Designing a Nanobody Against Ribosomal Protein bS20

The target was small ribosomal subunit protein bS20 from Acidobacteriota.

Target sequence: MANHKSAAKKAKQDIARRARNRAGKSRLRTELKKIRKLIQEGSSEAVTKLPAMYSLIDRSAKKGFIHQNAADRLKARLASHMPAAQ

Starting nanobody, numbered sequentially along the chain: QVKLQQSGGGLVQPGGSLRLSCAASESNLNVLFEGWYRQAPGNQRELVATIISSGFTNYADSVKGRFTISRDNAKNTVYLQMNNLEPGDTAVYYCNLLVMRSPNSADRYWGQGTQVTVSS

In silico complex, binder last:
Amino acid sequence: MANHKSAAKKAKQDIARRARNRAGKSRLRTELKKIRKLIQEGSSEAVTKLPAMYSLIDRSAKKGFIHQNAADRLKARLASHMPAAQ
Amino acid sequence: QVKLQQSGGGLVQPGGSLRLSCAASESNLNVLFEGWYRQAPGNQRELVATIISSGFTNYADSVKGRFTISRDNAKNTVYLQMNNLEPGDTAVYYCNLLVMRSPNSADRYWGQGTQVTVSS
């Protein structure tokens, strides 16, 4: 009796967890696309937005949406493409 | 006020080596990245190498395998080791530091520039 109530609660929690993970990954991909477009355009706005982007990447790794190695690679790649304009 | 002091440039023959240094005047900065850019006459300034706080590095394709960026945290200094230099590496080299001031703002600092000339 208690086991099937616990199983139902677990199933609902799993559904909610998967939805949060999908939303988190989708948010990250959307923001990456935005900043990459600014970089491609040579916009100085890319530099201004980099702190918030690093924060989102770090939070995404902490929550498990991406692996820490992927987070480091993303940050390094973004930095390597920053426009040279002052 | 952060200042970046560069050193280590000069004239070298093809195949030679140089090490560039860039010392920051302050420590304990919240650094997003450090990098080296270069600018040859008539060209736009272009990225050469970057390093982020975790130690992860990236390089321009034209210098991979020949250049190495590194950081000495105790000296608050970033280095660019340049091996097997080619005439096409001739440029003024600039170090760059991007410091986070808040979640929505960053300050960008440039060194004064160091001439590297590769000529026989």

Nothing was measured in a laboratory, and every structure and outcome described here was computed.

The first design carried F56R and R108T. The binder's Phe56, in CDR2, had rested against target Asp72 and Arg73, while its Arg108, in CDR3, had hydrogen-bonded to the backbone of target Pro83. What the pair did, basically, was reduce predicted binding, so the starting sequence remained the running best. Arg56 placed a positive charge near target Arg73, and Thr108 lost the hydrogen bond. Either could account for the decline.

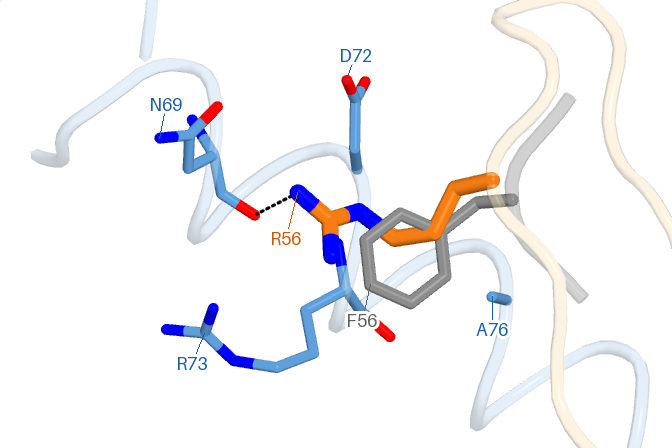
F56R is shown with the old side chain in gray, the new one in orange, and target Asn69, Asp72, Arg73 and Ala76 in blue. Only one of the repeated predictions is pictured each time, with dashes for its possible hydrogen bonds; the description keeps to bonds found in a majority of the models.

The next design paired F56N with M100L, replacing the same phenylalanine and a CDR3 methionine that lay against target Pro51. These mutations appeared highly detrimental to predicted binding and were dropped. No reliable complex emerged, so any reason is speculative, but a small polar asparagine may have covered the target's helix poorly.

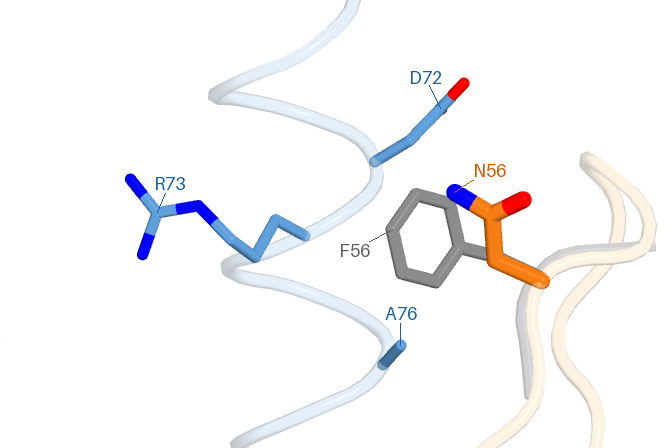
F56N is overlaid on the earlier design's pose beside target Asp72, Arg73 and Ala76.

The binder was then changed by T50Y and S54R in CDR2. Thr50 had only grazed target Ala76, Ala79 and Ser80, and Ser54 had grazed target Asp72. What followed for predicted binding was severe impairment, and neither was kept. Tyr50 met target Ala76, Arg54 reached target Gln68, and the binder's Leu32 gained a backbone hydrogen bond to target Tyr54. These gains did not explain the result, although a bulky ring may have fitted badly against the helix.

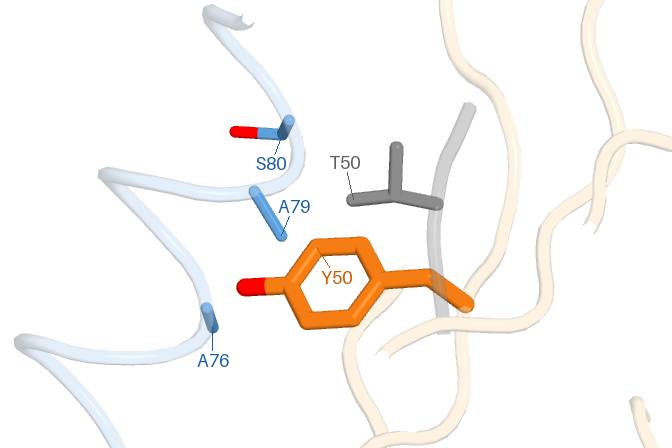
T50Y is shown with target Ala76, Ala79 and Ser80.

Another design combined L32G with A106R. Leu32, in CDR1, had contacted target Pro51 and Tyr54, and Ala106, in CDR3, had also touched Pro51. Predicted binding after these mutations was far weaker than for the running best, which stood. The binder could not be placed with confidence. Glycine removed a nonpolar side chain and arginine introduced a large charged one, so both plausibly disturbed the fit around the target's proline.

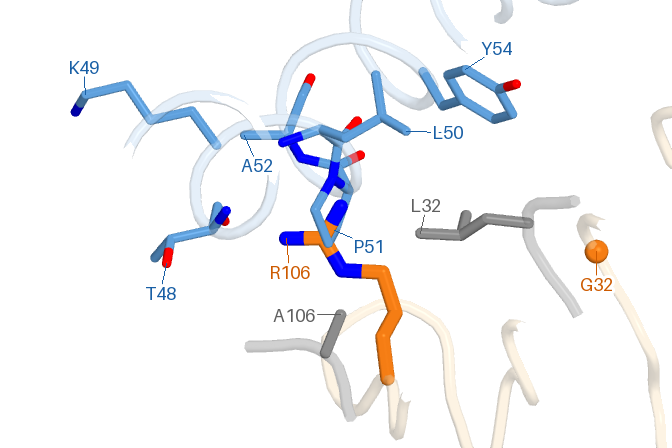
A106R and L32G are overlaid on the earlier design's pose near target Leu50, Pro51 and Tyr54.

L32F and A106L put larger nonpolar residues at those two positions flanking target Pro51. They were expected to weaken binding greatly and were discarded. Phe32 added contact with target Leu50, and Leu106 shifted to target Val47 and Leu50. New hydrogen bonds formed, but the binder's Leu47 left target Ser80, and its Arg108 switched from the backbone of Pro83 to that of Ala79. The extra bulk may have pushed the binder into a less favorable position.

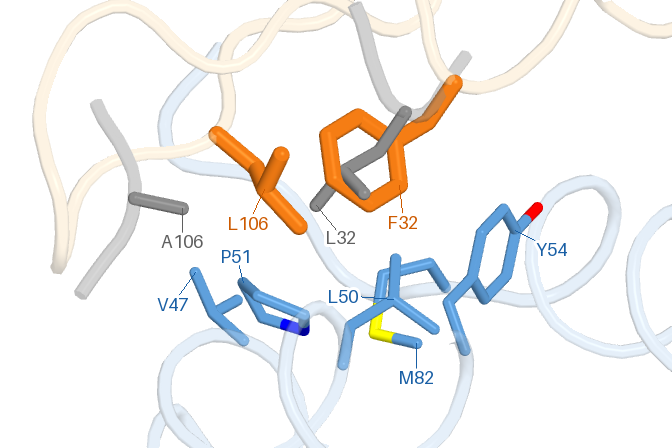
L32F and A106L are shown with target Val47, Leu50, Pro51, Tyr54 and Met82.

S102G and N104F altered two CDR3 residues at the rim, where Ser102 had brushed target Pro51 and Asn104 had brushed target Thr48 and Ala52. In silico, the pair lowered affinity, leaving the running best unchanged. Phe104 settled against Ala52, while Gly102 stayed peripheral. The contacts offered no clear cause, though glycine may have loosened the loop.

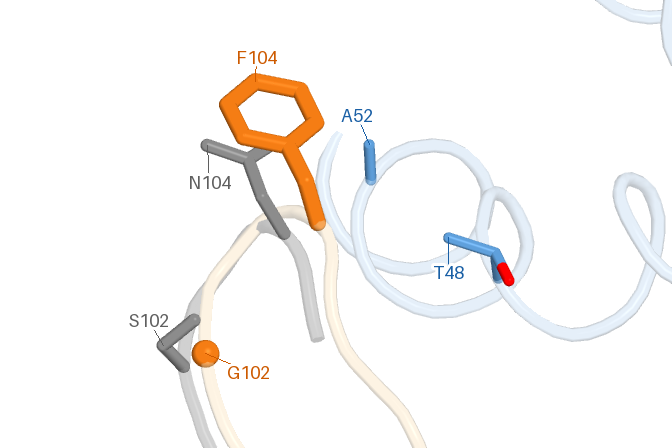
N104F and S102G are shown with target Thr48 and Ala52.

The following design carried F33Y and F56L. Phe33, in CDR1, had sat against target Leu50, Ala79 and Met82, and Phe56 against target Asp72 and Arg73. What these mutations did was boost predicted binding, and the design became the running best. Tyr33 kept all three nonpolar partners, while Leu56 kept its two neighbors and added target Ala76. A branched aliphatic side chain may suit that helical surface, or the tyrosine hydroxyl may have helped; the two effects could not be separated.

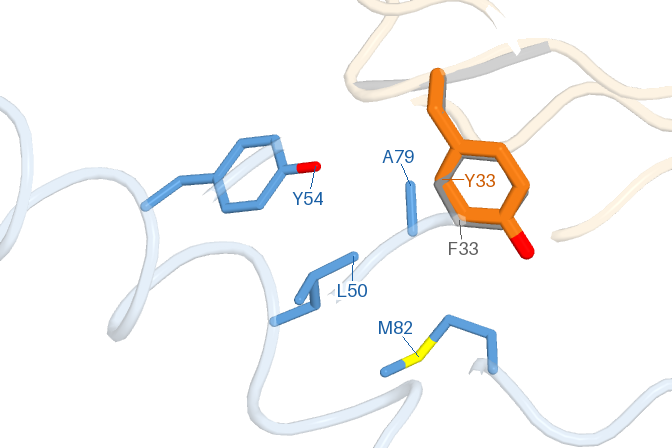
F33Y is shown with target Leu50, Tyr54, Ala79 and Met82.

Y33K and L56F were applied to this new background, replacing the ring on target Leu50, Ala79 and Met82 and the leucine on target Asp72, Arg73 and Ala76. The pair appeared strongly detrimental to modelled binding and was set aside. Lys33 retained only Ala79, Phe56 lost Ala76, and the binder's Arg45 and Leu98 also gave up contacts. Phenylalanine had been tolerated at 56 in the starting design, so the likelier culprit was the charged lysine in a hydrophobic patch.

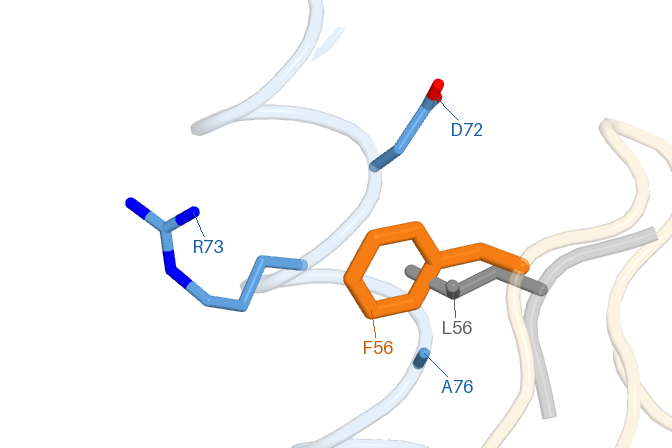
L56F is shown with target Asp72, Arg73 and Ala76.

The running best was next changed by I52L and N58S in CDR2. Ile52 had lain against target Asp72, Lys75 and Ala76, while Asn58 had hydrogen-bonded to the Ala76 backbone and touched target Ser80. The predicted consequence was major impairment, and both were abandoned. No dependable binding pose was found. Leucine branches differently from isoleucine, and serine is shorter than asparagine, so even these conservative mutations may have spoiled a close fit.

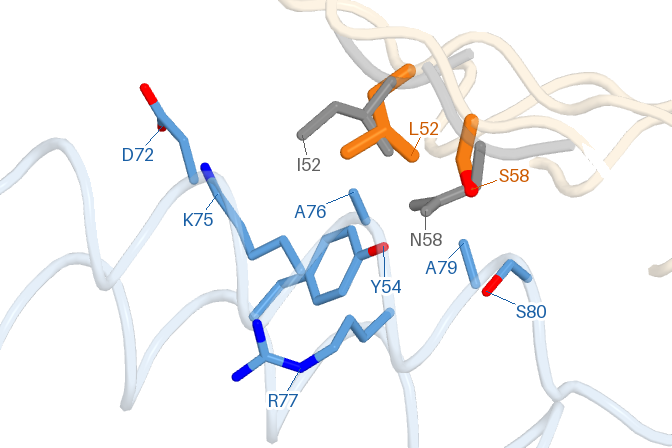
I52L and N58S are overlaid on the earlier design's pose along target Asp72, Lys75, Ala76 and Ser80.

L32M and S105E replaced the leucine beside target Pro51 and Tyr54 and a CDR3 serine that scarcely reached Pro51. Predicted binding afterward was about the same, and the running best was retained. Met32 contacted target Leu50, Pro51 and Tyr54, while the binder's Leu98 lost Leu50. Flexible, nonpolar methionine seemed an adequate substitute for leucine, and Glu105 probably lay too far out to matter.

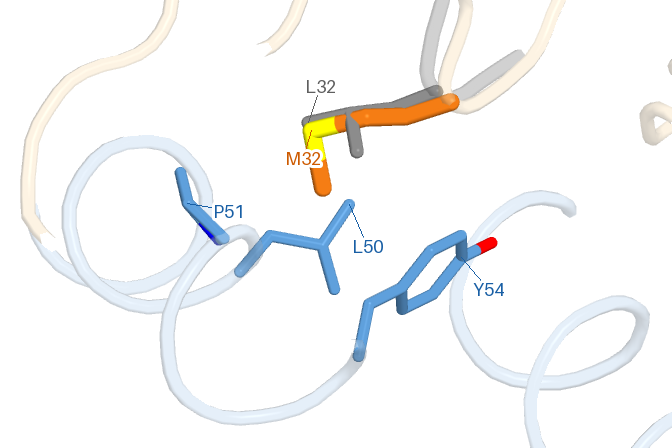
L32M is shown with target Leu50, Pro51 and Tyr54.

M100P and P103R both fell in CDR3. Met100 had rested on target Pro51, and the backbone of Pro103 had hydrogen-bonded to that of target Ala52. The pair was expected to improve binding, and this design became the running best. Pro100 and Arg103 preserved those same interactions, so the contacts did not explain the gain. Moving the rigid proline may have favored the loop's bound shape.

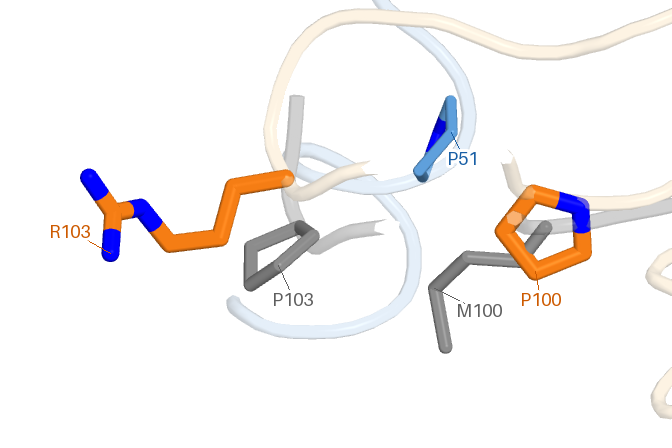
P103R and M100P are shown with target Pro51.

The next design combined T50Y with N104A. Thr50 now sat against target Ala79 and Ser80, while Asn104 only skimmed target Thr48 and Ala52. In silico, affinity fell sharply, and the mutations were not kept. The complex could not be modelled convincingly. Tyr50 had now accompanied a large loss with two different partner mutations, suggesting that the target's small residues there leave little room for a ring.

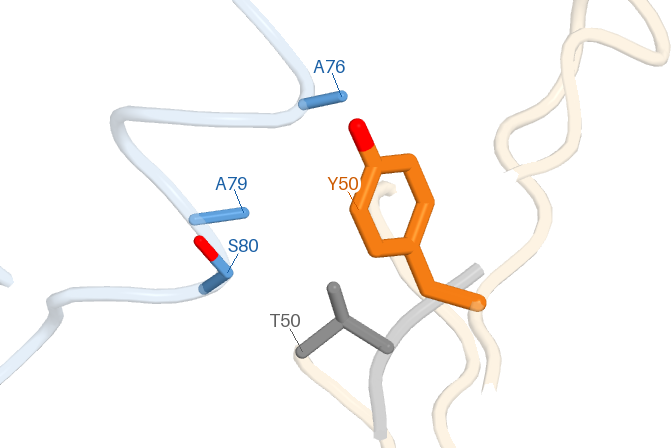
T50Y is shown against target Ala76, Ala79 and Ser80.

I52E and A106I replaced the isoleucine on target Asp72, Lys75 and Ala76 and the alanine on target Pro51. What they did was greatly reduce predicted binding, so the running best stood. No trustworthy pose resulted. Glutamate may have been repelled by Asp72 despite the nearby lysine, and isoleucine may have crowded position 106, where every enlargement had come with a large loss.

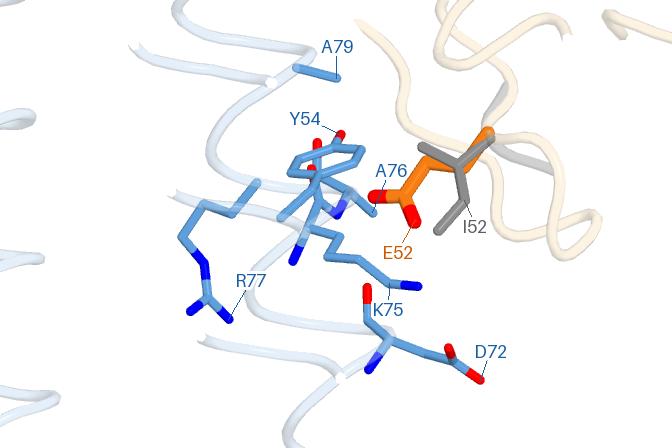
I52E is overlaid on the earlier design's pose near target Asp72, Lys75 and Ala76.

N58E and P100Y replaced the asparagine bonded to the backbone of target Ala76 and the proline on target Pro51. Together they appeared inconsequential for predicted binding and were not carried forward. Glu58 lost the bond but touched target Ala76, Arg77 and Ser80, and Tyr100 still met Pro51. The binder's Arg103 lost its backbone bond to target Ala52, while its Tyr37 gained a bond to the backbone of target Met82. Gains and losses may have cancelled.

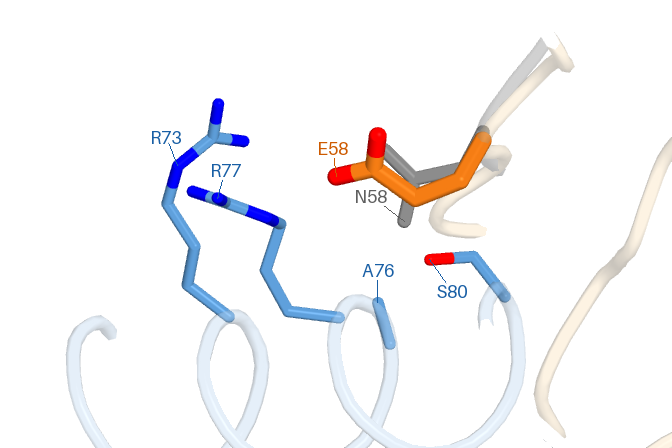
N58E is shown with target Arg73, Ala76, Arg77 and Ser80.

The binder was also changed by L32F and R108N. Leu32 had contacted target Leu50, Pro51 and Tyr54, and Arg108 had bonded to the backbone of target Pro83. What followed was a steep drop in predicted binding, and the design was discarded. Its placement on the target was uncertain. Phenylalanine may again have been too bulky at 32, and asparagine was probably too short to reach Pro83.

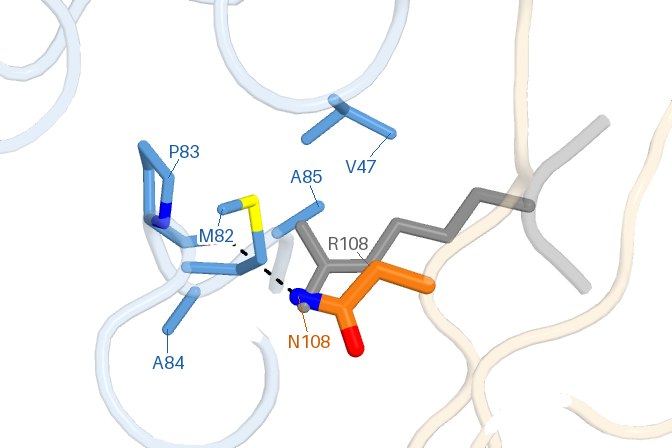
R108N is shown with target Val47, Met82, Pro83, Ala84 and Ala85.

Y33F and L56F restored two starting residues, in place of the tyrosine on target Leu50, Ala79 and Met82 and the leucine on target Asp72, Arg73 and Ala76. Computed binding after this reversal was weaker, so Tyr33 and Leu56 stayed. Both phenylalanines kept the same partners, and the binder's Ser54 even gained a hydrogen bond to Asp72. The result supported the earlier pair of mutations, although the contacts did not reveal why.

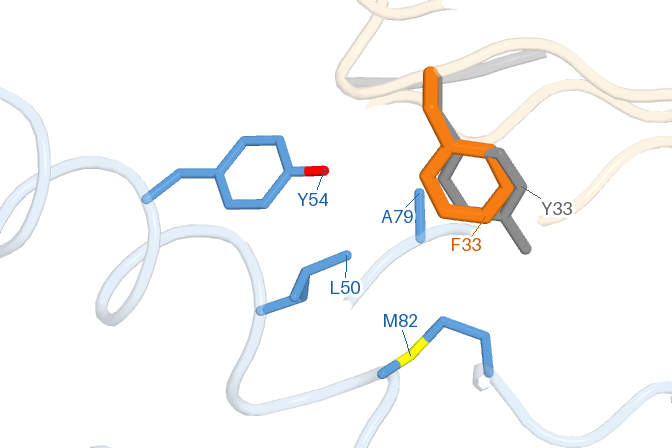
Y33F is shown with target Leu50, Tyr54, Ala79 and Met82.

R103P and R108Q replaced two CDR3 arginines, one joined through its backbone to target Ala52 and the other bonded to the backbone of target Pro83. They were expected to weaken binding and were dropped. Pro103 kept its backbone bond, but Gln108 made only glancing contacts, and the binder's Arg45 lost target Ala84. Arginine's long reach at 108 probably mattered, though the mutation at 103 may have contributed.

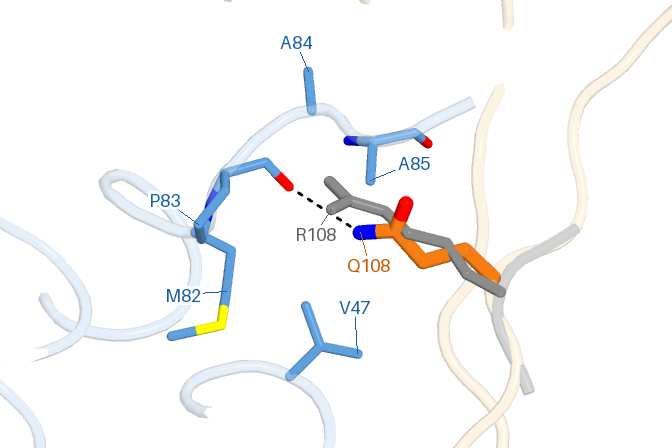
R108Q is shown with target Val47, Met82, Pro83, Ala84 and Ala85.

L32Y and Y33G altered adjacent CDR1 residues that together had covered target Leu50, Pro51, Tyr54, Ala79 and Met82. In silico, affinity was much lower, and the running best was unchanged. No credible complex was obtained. Glycine presumably left the hydrophobic patch uncovered, while tyrosine at 32 may have crowded its site as phenylalanine seemed to do.

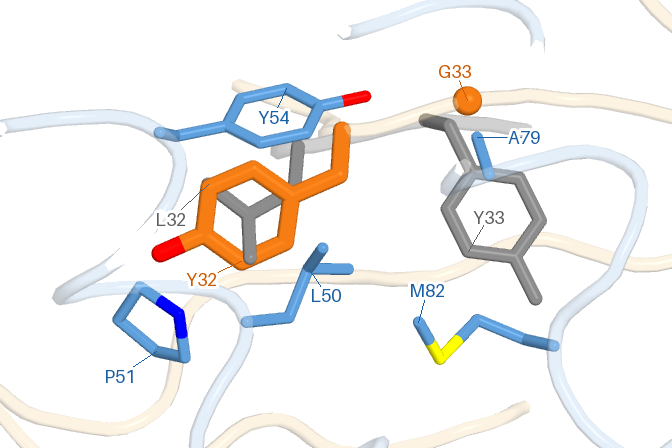
L32Y and Y33G are shown with target Leu50, Pro51, Tyr54, Ala79 and Met82.

The best design overall carried F33Y, F56L, M100P and P103R. It had a confidently modelled interface and was predicted to bind far better than the starting nanobody.

Final sequence: QVKLQQSGGGLVQPGGSLRLSCAASESNLNVLYEGWYRQAPGNQRELVATIISSGLTNYADSVKGRFTISRDNAKNTVYLQMNNLEPGDTAVYYCNLLVPRSRNSADRYWGQGTQVTVSS

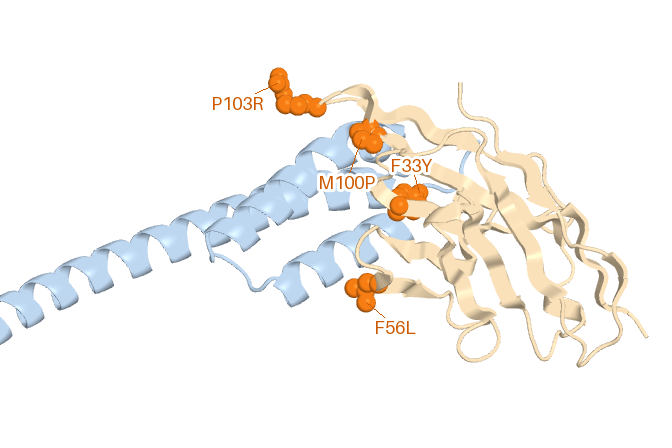
The final complex is shown with the target in pale blue, the binder in pale orange, and the mutated side chains as orange spheres.

Because mutations came in pairs, preferences at single positions remain inferences. Over the target's nonpolar surface of Leu50, Pro51, Tyr54, Ala79 and Met82, the predictions favored an aromatic residue at binder position 33, with tyrosine in the best design, and leucine or methionine at 32. Alanine at 106 and proline at 100 sat well against Pro51, alongside Leu98. Along the target helix from Asp72 to Ser80, the favored set was a small threonine at 50, isoleucine at 52, leucine at 56 and asparagine at 58, although glutamate there was tolerated in one pairing. Arg103 bonded through its backbone to target Ala52, Arg108 reached the backbone of target Pro83, and framework residues Tyr37, Arg45 and Trp110 met target Ala84.

The predictions disfavored rings at binder positions 32 and 50, enlargement at 106, glycine at 32 or 33, and shorter side chains at 108. They also argued against charged residues at 33, 52 and 56, where nonpolar contact seemed to suit this target better.